Engineer: The target is a bacterial metallophosphoesterase, or possibly one domain of it: MVLYFLDSNSYAPPSVGGYAWIQHDQILWYRETARALREENGAPLPALAFFHIPLPEYEEVWATQPCRGHKNEPVCCPRLNTGFFAALWEEGDVMGTFVGHDHINDYEGTLYGIRLCYGRATGYQTYGQEGFLRGARIIRCREGERDFRTWLRLEDGSIVLHPPLHQPQGVREGRLKP

The starting design is an antibody Fv, numbered sequentially along each chain: VH: DVQLQESGPSLVKPSQTLSLTCSVTGDSVSSRKQSWIRKFPGNRLEYMGFVSKLGNLYYNPSLKSRISITRDTSKNQYYLDLNSVTTEDTATYYCANRPFVYWGQGTLVTVSA VL: DIVLTQSPATLSVTPGNSVSLSCRASQSDQKFVHWYQQKSHESPRLLIKYGTELISGIPSRFSGSGSGTDFTLSINSVETEDFGMYFCQQVFILFSTFGGGTKLEIK

Predicted complex (target, then binder):
Amino acid sequence: MVLYFLDSNSYAPPSVGGYAWIQHDQILWYRETARALREENGAPLPALAFFHIPLPEYEEVWATQPCRGHKNEPVCCPRLNTGFFAALWEEGDVMGTFVGHDHINDYEGTLYGIRLCYGRATGYQTYGQEGFLRGARIIRCREGERDFRTWLRLEDGSIVLHPPLHQPQGVREGRLKP
Amino acid sequence: DVQLQESGPSLVKPSQTLSLTCSVTGDSVSSRKQSWIRKFPGNRLEYMGFVSKLGNLYYNPSLKSRISITRDTSKNQYYLDLNSVTTEDTATYYCANRPFVYWGQGTLVTVSA
Amino acid sequence: DIVLTQSPATLSVTPGNSVSLSCRASQSDQKFVHWYQQKSHESPRLLIKYGTELISGIPSRFSGSGSGTDFTLSINSVETEDFGMYFCQQVFILFSTFGGGTKLEIK
């Protein structure tokens, strides 16, 4: 099991505006690390990735795939997509990503075989929403398995095992031309 | 150049333990995953198990109660023990490493009375 | 458990022609399939790793393609040295499994 912790920074330069992104030096480091590990072990190791600012693909998964949980605010992601999700897919080791920043989002969904997950706010010194309790996302892995289980533990001691299902509206699949 | 060579008995009686050695040259048995694979009559390949770089053991569930893999870094060797063999364990046994780029030549082990 | 089904079981080809060998997985293993050649009285030889990556020293007439559940090994302009057994292996979940093999023989 590999745990990647990446720095998504906070805000983009004024010339771009909005939120910062995982920069290409970290993406290159991730790719090189993932490749070295699979060469050593003969297979991609099961992995999880942790960073603060969600990827633009968090909007896509909500719009196009079944998700479980709540989206109570827009995905606050970078205006520049640096291709980190494509790198994750191509290297094939990361099973899920775990992000924060959007304190009243807690959903997860699967996009091209990768689970995109939000946590919840744990502290009271940041914004929230009435009736949307603070809490933490729990992740359970088992040695030797390419899988994980995840749920929410709320500040009142309750456990959310079966978040509400979100079904996206139908999106017509585009055809690739030869 | 990495070379692997299997050694051990070519004939084992039913209910006994099959014991094989893989001798490695040109690489260290502690530097990467070391594996055992067997090929049955009829060309079916089975991945038996491996020892990780760190010494962790991973066995095929179908063999878990009978298989043991060990290594000796001072001799640069790793070993297969398969307990309570039957005629169905007759196969060519291979050691392999470096995500299966390097294979031994294989040793045929026959299990018969 | 990922079961690999190779087809055809036997493939006869005249040298100089091109062939494609199929490997189908019972569930997606993305791209994590290896391909091996085994000639009579030899150990398996790794040809392609991770679906498409040609191993150093393997002739460029060999190539791999596919993802998800359907994988193909292609040999452009088969040479007489190419006939033998070909196996696919899934390397996505902890205990890898092998396909039943395809015998490539001269027509």
């Amino acid at each position: 099991m590999v745990l990647y912790f990446l720095d998504s920074n906070s805000y983009a330069p004024p010339s771009v505006g909005g939120y910062a992104w995982i920069q290409h030096d970290q993406i290159l480091w991730y790719r090189e690390t993932a490749r070295a590990l699979r060469e050593e072990n003969g297979a991609p190791l099961p992995a999880l990735a942790f960073f603060h600012i969600p990827l633009p693909e968090y909007e896509e998964v909500w719009a196009t795939q079944p998700c479980r949980g709540h989206k109570n605010e827009p995905v606050c992601c970078p205006r520049l997509n640096t291709g980190f999700f494509a790198a994750l897919w191509e290297e094939g080791d990361v099973m899920g990503t775990f992000v924060g920043h959007d304190h009243i989002n807690d959903y997860e969904g699967t996009l091209y075989g990768i689970r995109l997950c939000y946590g919840r706010a744990t502290g009271y010194q940041t914004y929230g929403q009435e009736g949307f309790l603070r809490g933490a996302r729990i992740i359970r892995c088992r040695e030797g398995e390419r899988d994980f289980r995840t749920w929410l533990r709320l500040e009142d001691g309750s456990i959310v095992l079966h978040p509400p299902l979100h079904q996206p509206q139908g999106v017509r699949e585009g055809r690739l031309k030869p | 150049d990495v070379q692997l060579q299997e050694s051990g008995p070519s004939l084992v009686k039913p209910s006994q333990t099959l014991s094989l050695t893989c001798s490695v040259t040109g690489d260290s048995v502690s530097s990467r995953k070391q594996s055992w694979i067997r090929k049955f009559p009829g060309n079916r390949l089975e991945y038996m198990g491996f020892v990780s770089k760190l010494g962790n053991l991973y066995y095929n569930p179908s063999l878990k109660s009978r298989i043991s893999i060990t290594r000796d870094t001072s001799k640069n060797q790793y070993y297969l023990d398969l307990n309570s063999v039957t005629t169905e364990d007759t196969a060519t046994y291979y050691c392999a490493n470096r995500p299966f780029v390097y294979w031994g030549q294989g040793t045929l082990v026959t299990v018969s009375a | 458990d990922i079961v690999l089904t190779q087809s055809p079981a036997t493939l006869s080809v005249t040298p100089g022609n091109s062939v494609s060998l199929s490997c189908r997985a019972s569930q997606s293993d993305q791209k994590f399939v290896h391909w091996y050649q085994q000639k009579s009285h030899e150990s398996p030889r790794l040809l392609i790793k991770y679906g498409t990556e040609l191993i150093s020293g393997i002739p460029s007439r060999f190539s791999g393609s596919g993802s998800g559940t359907d994988f193909t090994l292609s040999i452009n302009s088969v040479e007489t040295e190419d006939f033998g057994m070909y196996f696919c292996q899934q390397v996505f979940i902890l205990f890898s499994t092998f396909g039943g093999g395809t015998k490539l023989e001269i027509k």

How does it sit?

Analyst: Heavy-chain K33, K53 and P99 meet target E40, N41 and G42, where a helix runs into a loop. Light-chain K49 and Y50 meet target E39 and R38, while light-chain Q30 and K31 hydrogen-bond to the backbone of target W89 and E90 in another helix. Light-chain F32 and F92 flank target P44. Every structure here, and every gain, loss or tie, is a computed estimate rather than a measurement.

Engineer: With that as the reference, what does light-chain F32→N + F92→D do?

Analyst: Predicted affinity falls, so the reference stays. In the starting design, F32 in CDR-L1 rests on target P44 and G92, and F92 in CDR-L3 on target P44 and R146. The candidate cannot be placed with confidence. Small polar side chains probably make poor substitutes for aromatic rings against proline.

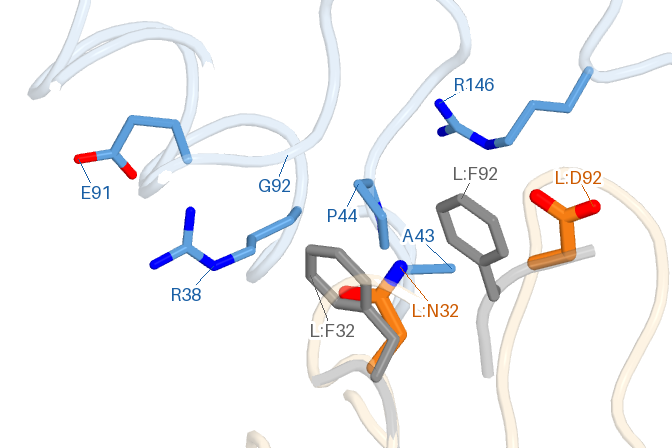
Light-chain F32→N + F92→D laid onto the earlier pose near target P44, G92 and R146, with old side chains gray, new ones orange and target residues blue. Dashes in these pictures mark polar contacts in a single prediction; only those that persist from model to model count as bonds in the text.

Engineer: What about heavy-chain K33→R + L54→S?

Analyst: It is predicted to bind far better and becomes the reference. In CDR-H1, K33 contacted target N41; arginine instead forms a salt bridge and backbone hydrogen bond with target E39 and lies against G42. In CDR-H2, L54 had no steady contact, whereas serine hydrogen-bonds to target E40.

The pose shifts too: heavy-chain F50 settles on target N41 and G42, and heavy-chain S52 bonds to E40, which loses its salt bridge to heavy-chain K53. A cation and hydroxyls plausibly suit these glutamates, though neither substitution can take sole credit.

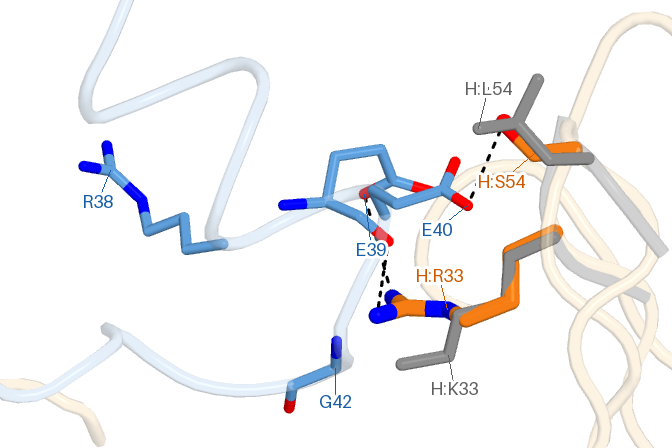
Heavy-chain K33→R + L54→S beside target E39, E40 and G42, with the old binder laid onto the new pose.

Engineer: And light-chain K31→R + F95→P?

Analyst: Predicted affinity rises, and both carry forward into the reference. Arginine in CDR-L1 keeps lysine's contacts with target E90 and adds packing on W89, perhaps because its flat guanidinium suits an aromatic neighbour. Position 95 in CDR-L3 has no steady contact either way, although proline could shape the loop. Heavy-chain R33 also gains hydrogen bonds with target R38 and E39, while heavy-chain Y58 loses one to N41.

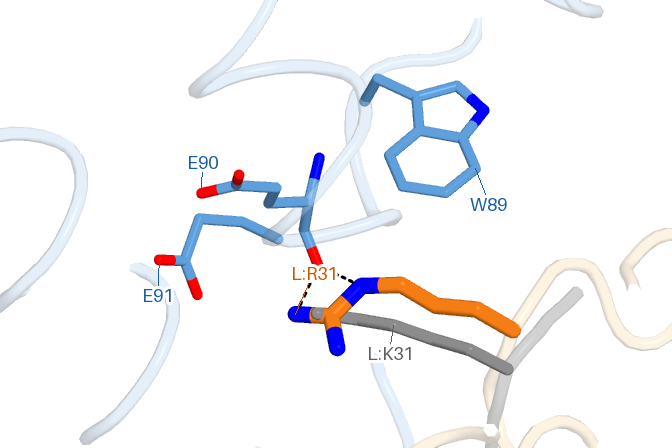
Light-chain K31→R beside target W89, E90 and E91.

Engineer: How does heavy-chain F50→Y + light-chain Y50→W fare?

Analyst: By the model, it is far less likely to bind, and both are dropped. Tyrosine in CDR-H2 loses phenylalanine's packing on target N41 and G42. Tryptophan in CDR-L2 trades a hydrogen bond to target R38 for one to E39 and packs more broadly. But the pose moves, and heavy-chain R33 loses its backbone hydrogen bonds with target R38 and E39. The added bulk may push the binder out of register.

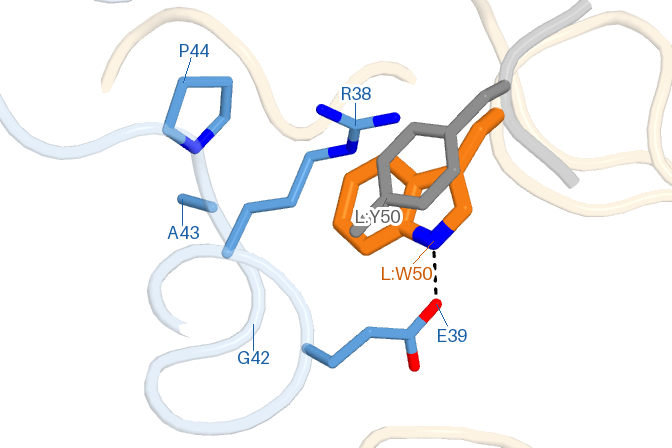
Light-chain Y50→W near target R38, E39 and A43, with the old binder laid onto the new pose.

Engineer: What happens with light-chain F32→W + L94→H?

Analyst: This candidate scores below the reference, which stands. Tryptophan covers the same target residues as phenylalanine: R38, P44, E91 and G92. Histidine in CDR-L3 keeps leucine's contact with target A43, adding G42 and a hydrogen bond to the N41 backbone. These contacts do not explain the drop.

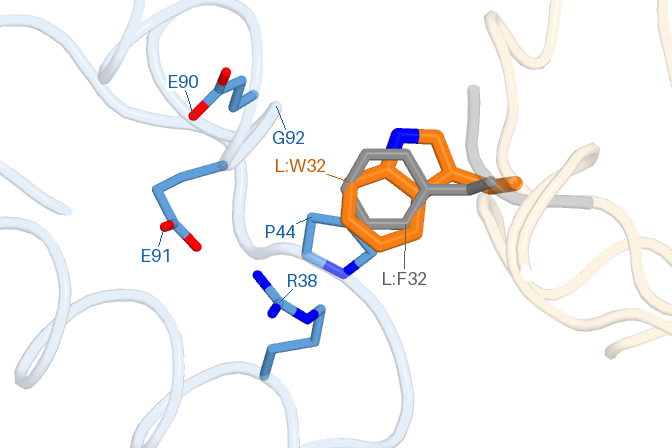
Light-chain F32→W among target R38, P44, E91 and G92.

Engineer: And heavy-chain N56→K + P99→E?

Analyst: The pair is predicted to bind better, giving a new reference. In CDR-H2, lysine swaps asparagine's hydrogen bond to target E40 for one to N41. In CDR-H3, proline only grazed target E39, and glutamate now puts a like charge near it. Light-chain L94 also loses contact with target A43. A lysine near an acidic patch is the likelier benefit, but that is an inference.

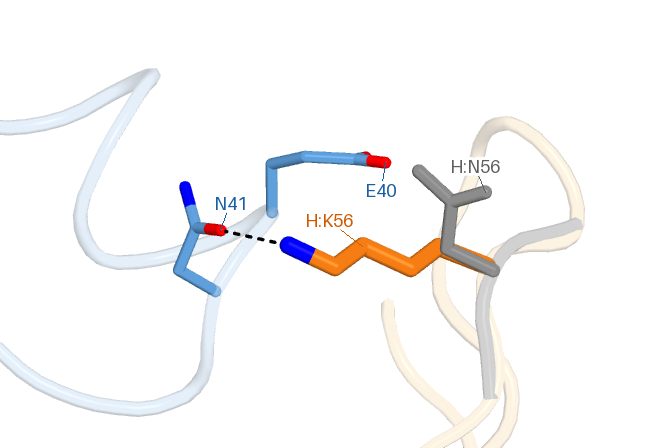
Heavy-chain N56→K beside target E40 and N41.

Engineer: What comes of heavy-chain S52→T + light-chain Y50→P?

Analyst: Predicted affinity falls sharply, so neither is kept. Threonine in CDR-H2 preserves serine's hydrogen bond and packing with target E40. Proline loses tyrosine's bond to target R38, and heavy-chain K56 loses its bond to N41. Proline may distort CDR-L2, or threonine's methyl may crowd its neighbours; this candidate cannot separate the two.

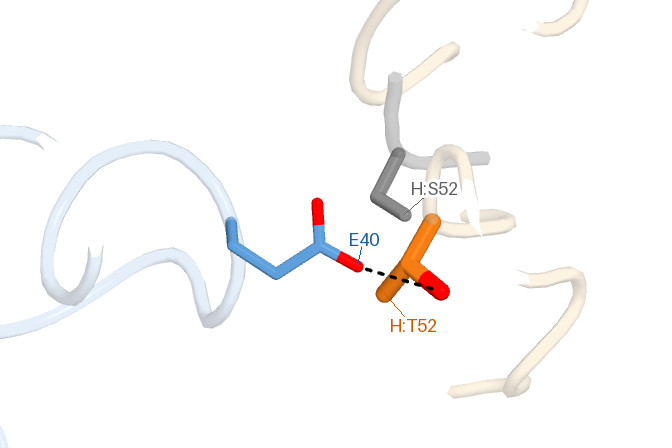
Heavy-chain S52→T beside target E40.

Engineer: How about heavy-chain S52→R + light-chain F32→L?

Analyst: It scores far below the reference and is set aside. Arginine contacts target N41 instead of E40. Leucine gives up the ring's whole patch around target P44 and merely brushes R35. The pose shifts, with heavy-chain R33 sliding toward target E40. A long side chain at 52 and a missing ring at 32 could each upset the fit.

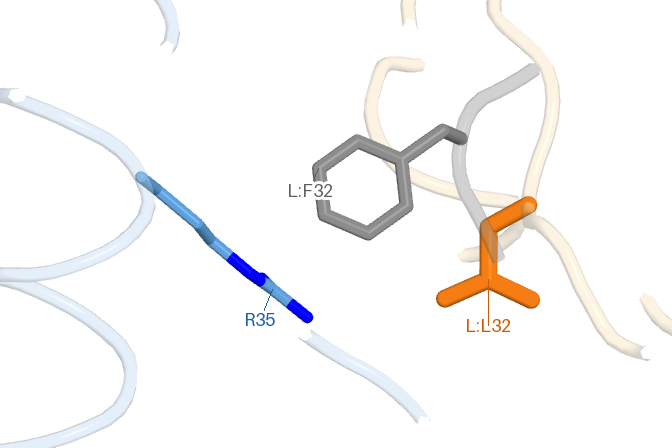
Light-chain F32→L near target R35, with the old binder laid onto the new pose.

Engineer: What does heavy-chain R33→Q + light-chain Y50→I do?

Analyst: Predicted affinity is about unchanged, and the reference holds. Glutamine retains only a hydrogen bond to the target E39 backbone, and isoleucine hardly reaches target R38. Light-chain L94 gains packing on target G42. The contacts leave the tie unexplained, but it suggests that neither the salt bridge nor tyrosine's hydrogen bond is indispensable.

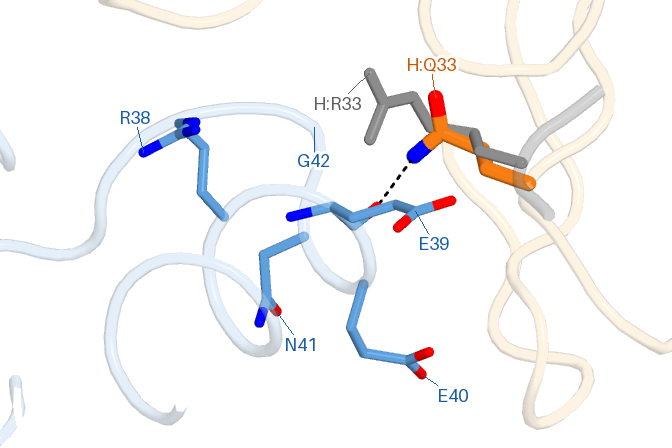
Heavy-chain R33→Q beside target R38, E39 and G42.

Engineer: And heavy-chain R33→K + light-chain R31→Q?

Analyst: The model makes it less likely to bind, so both arginines stay. Lysine keeps the salt bridge with target E39 but no longer bonds to the R38 and E39 backbone. Glutamine stays on target W89 but lets go of E90. Either loss could matter. Together with the previous candidate, this hints that reaching the target backbone counts for more than charge at heavy-chain 33.

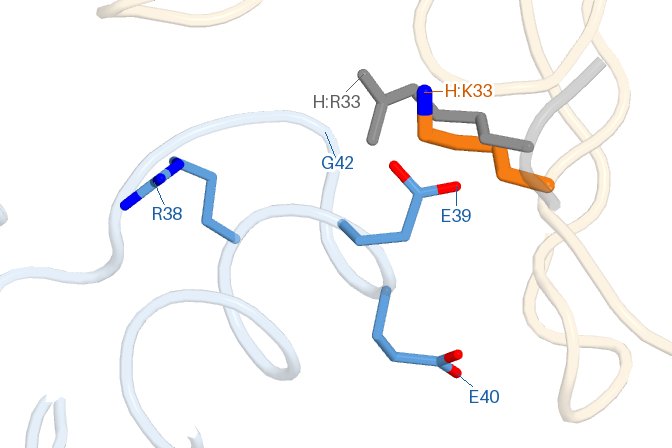
Heavy-chain R33→K beside target R38, E39 and G42.

Engineer: What about heavy-chain E99→N + light-chain Q30→N?

Analyst: It scores level with the reference, which remains. Asparagine at 99 removes the like charge near target E39 and makes no steady contact. At 30 in CDR-L1, either amide only skims target W89 and G92. The glutamate therefore seems neither essential nor very costly.

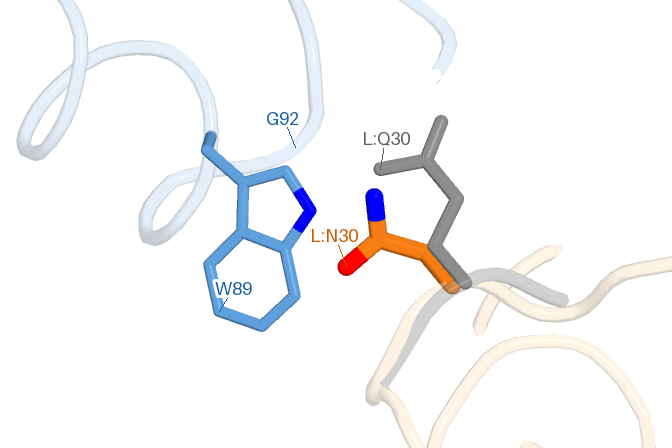
Light-chain Q30→N near target W89 and G92.

Engineer: How does heavy-chain S52→G + light-chain I93→M compare?

Analyst: It is predicted to bind about as well, and the reference is unchanged. Glycine loses serine's contacts with target E40, while heavy-chain R32 and K56 gain packing on target E39 and E40, which may compensate. Methionine in CDR-L3 grazes target A43, as isoleucine did. Small size may matter more than a hydroxyl at 52.

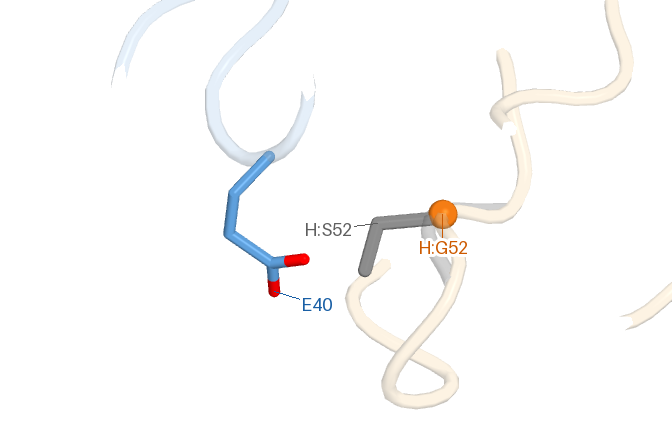
Heavy-chain S52→G beside target E40.

Engineer: And heavy-chain R33→S + light-chain F92→P?

Analyst: Predicted affinity falls steeply, and neither carries forward. No reliable pose emerges. Serine is probably too short to replace arginine along target R38, E39 and G42, and proline removes the aromatic ring that lay on target P44 and R146. Both chains may lose a foothold at once.

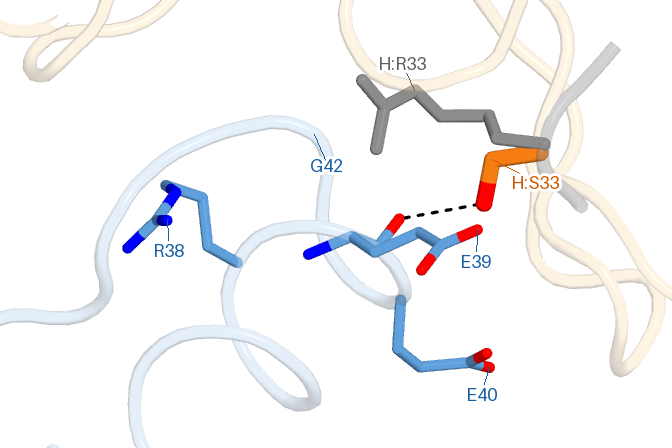
Heavy-chain R33→S near target R38, E39 and G42.

Engineer: What happens with light-chain F32→Q + I93→L?

Analyst: It is predicted to bind worse, leaving the reference in place. Glutamine keeps target P44 and hydrogen-bonds to the E91 backbone, but loses the packing on R38, E91 and G92. Leucine only brushes target A43 and R146. The polar bond probably cannot repay the lost aromatic surface.

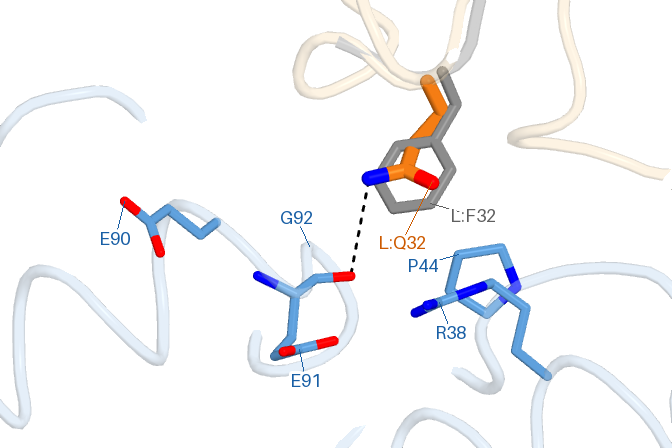
Light-chain F32→Q among target R38, P44, E91 and G92.

Engineer: Which design is best overall?

Analyst: The one carrying heavy-chain K33→R + L54→S + N56→K + P99→E and light-chain K31→R + F95→P. It is predicted to bind far better than the start, with a confidently modelled interface. Its sequence is: VH: DVQLQESGPSLVKPSQTLSLTCSVTGDSVSSRRQSWIRKFPGNRLEYMGFVSKSGKLYYNPSLKSRISITRDTSKNQYYLDLNSVTTEDTATYYCANREFVYWGQGTLVTVSA VL: DIVLTQSPATLSVTPGNSVSLSCRASQSDQRFVHWYQQKSHESPRLLIKYGTELISGIPSRFSGSGSGTDFTLSINSVETEDFGMYFCQQVFILPSTFGGGTKLEIK

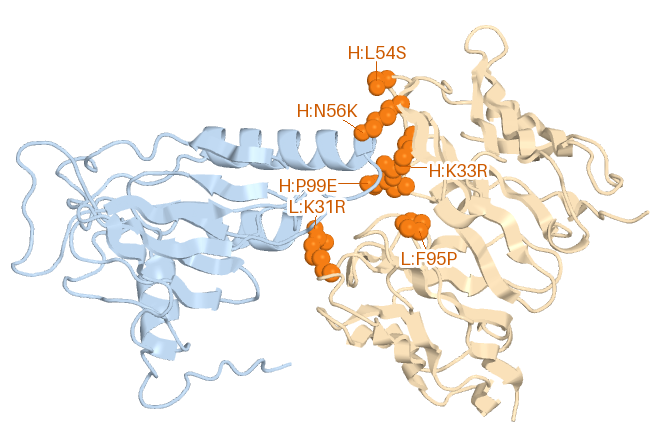
The final complex, with the target pale blue, the binder pale orange and side chains that differ from the start as orange spheres.

Engineer: So what does this target want from a binder?

Analyst: Along target R38 to G42, the predictions favor a long hydrogen-bond donor at heavy-chain 33, arginine or perhaps glutamine. They also favor heavy-chain F50 over target N41 and G42, small residues at heavy-chain 52 and 54 beside target E40, and heavy-chain K56 reaching target N41. On the light chain, they favor R31 against target W89 and E90, and phenylalanines at 32 and 92 around target P44. Heavy-chain 99 and light-chain 30 look more tolerant.

Since the substitutions come in pairs, the cautions are inferences. The predictions argue against replacing those light-chain phenylalanines, enlarging heavy-chain 50 or 52, putting serine at heavy-chain 33, or putting tryptophan or proline at light-chain 50.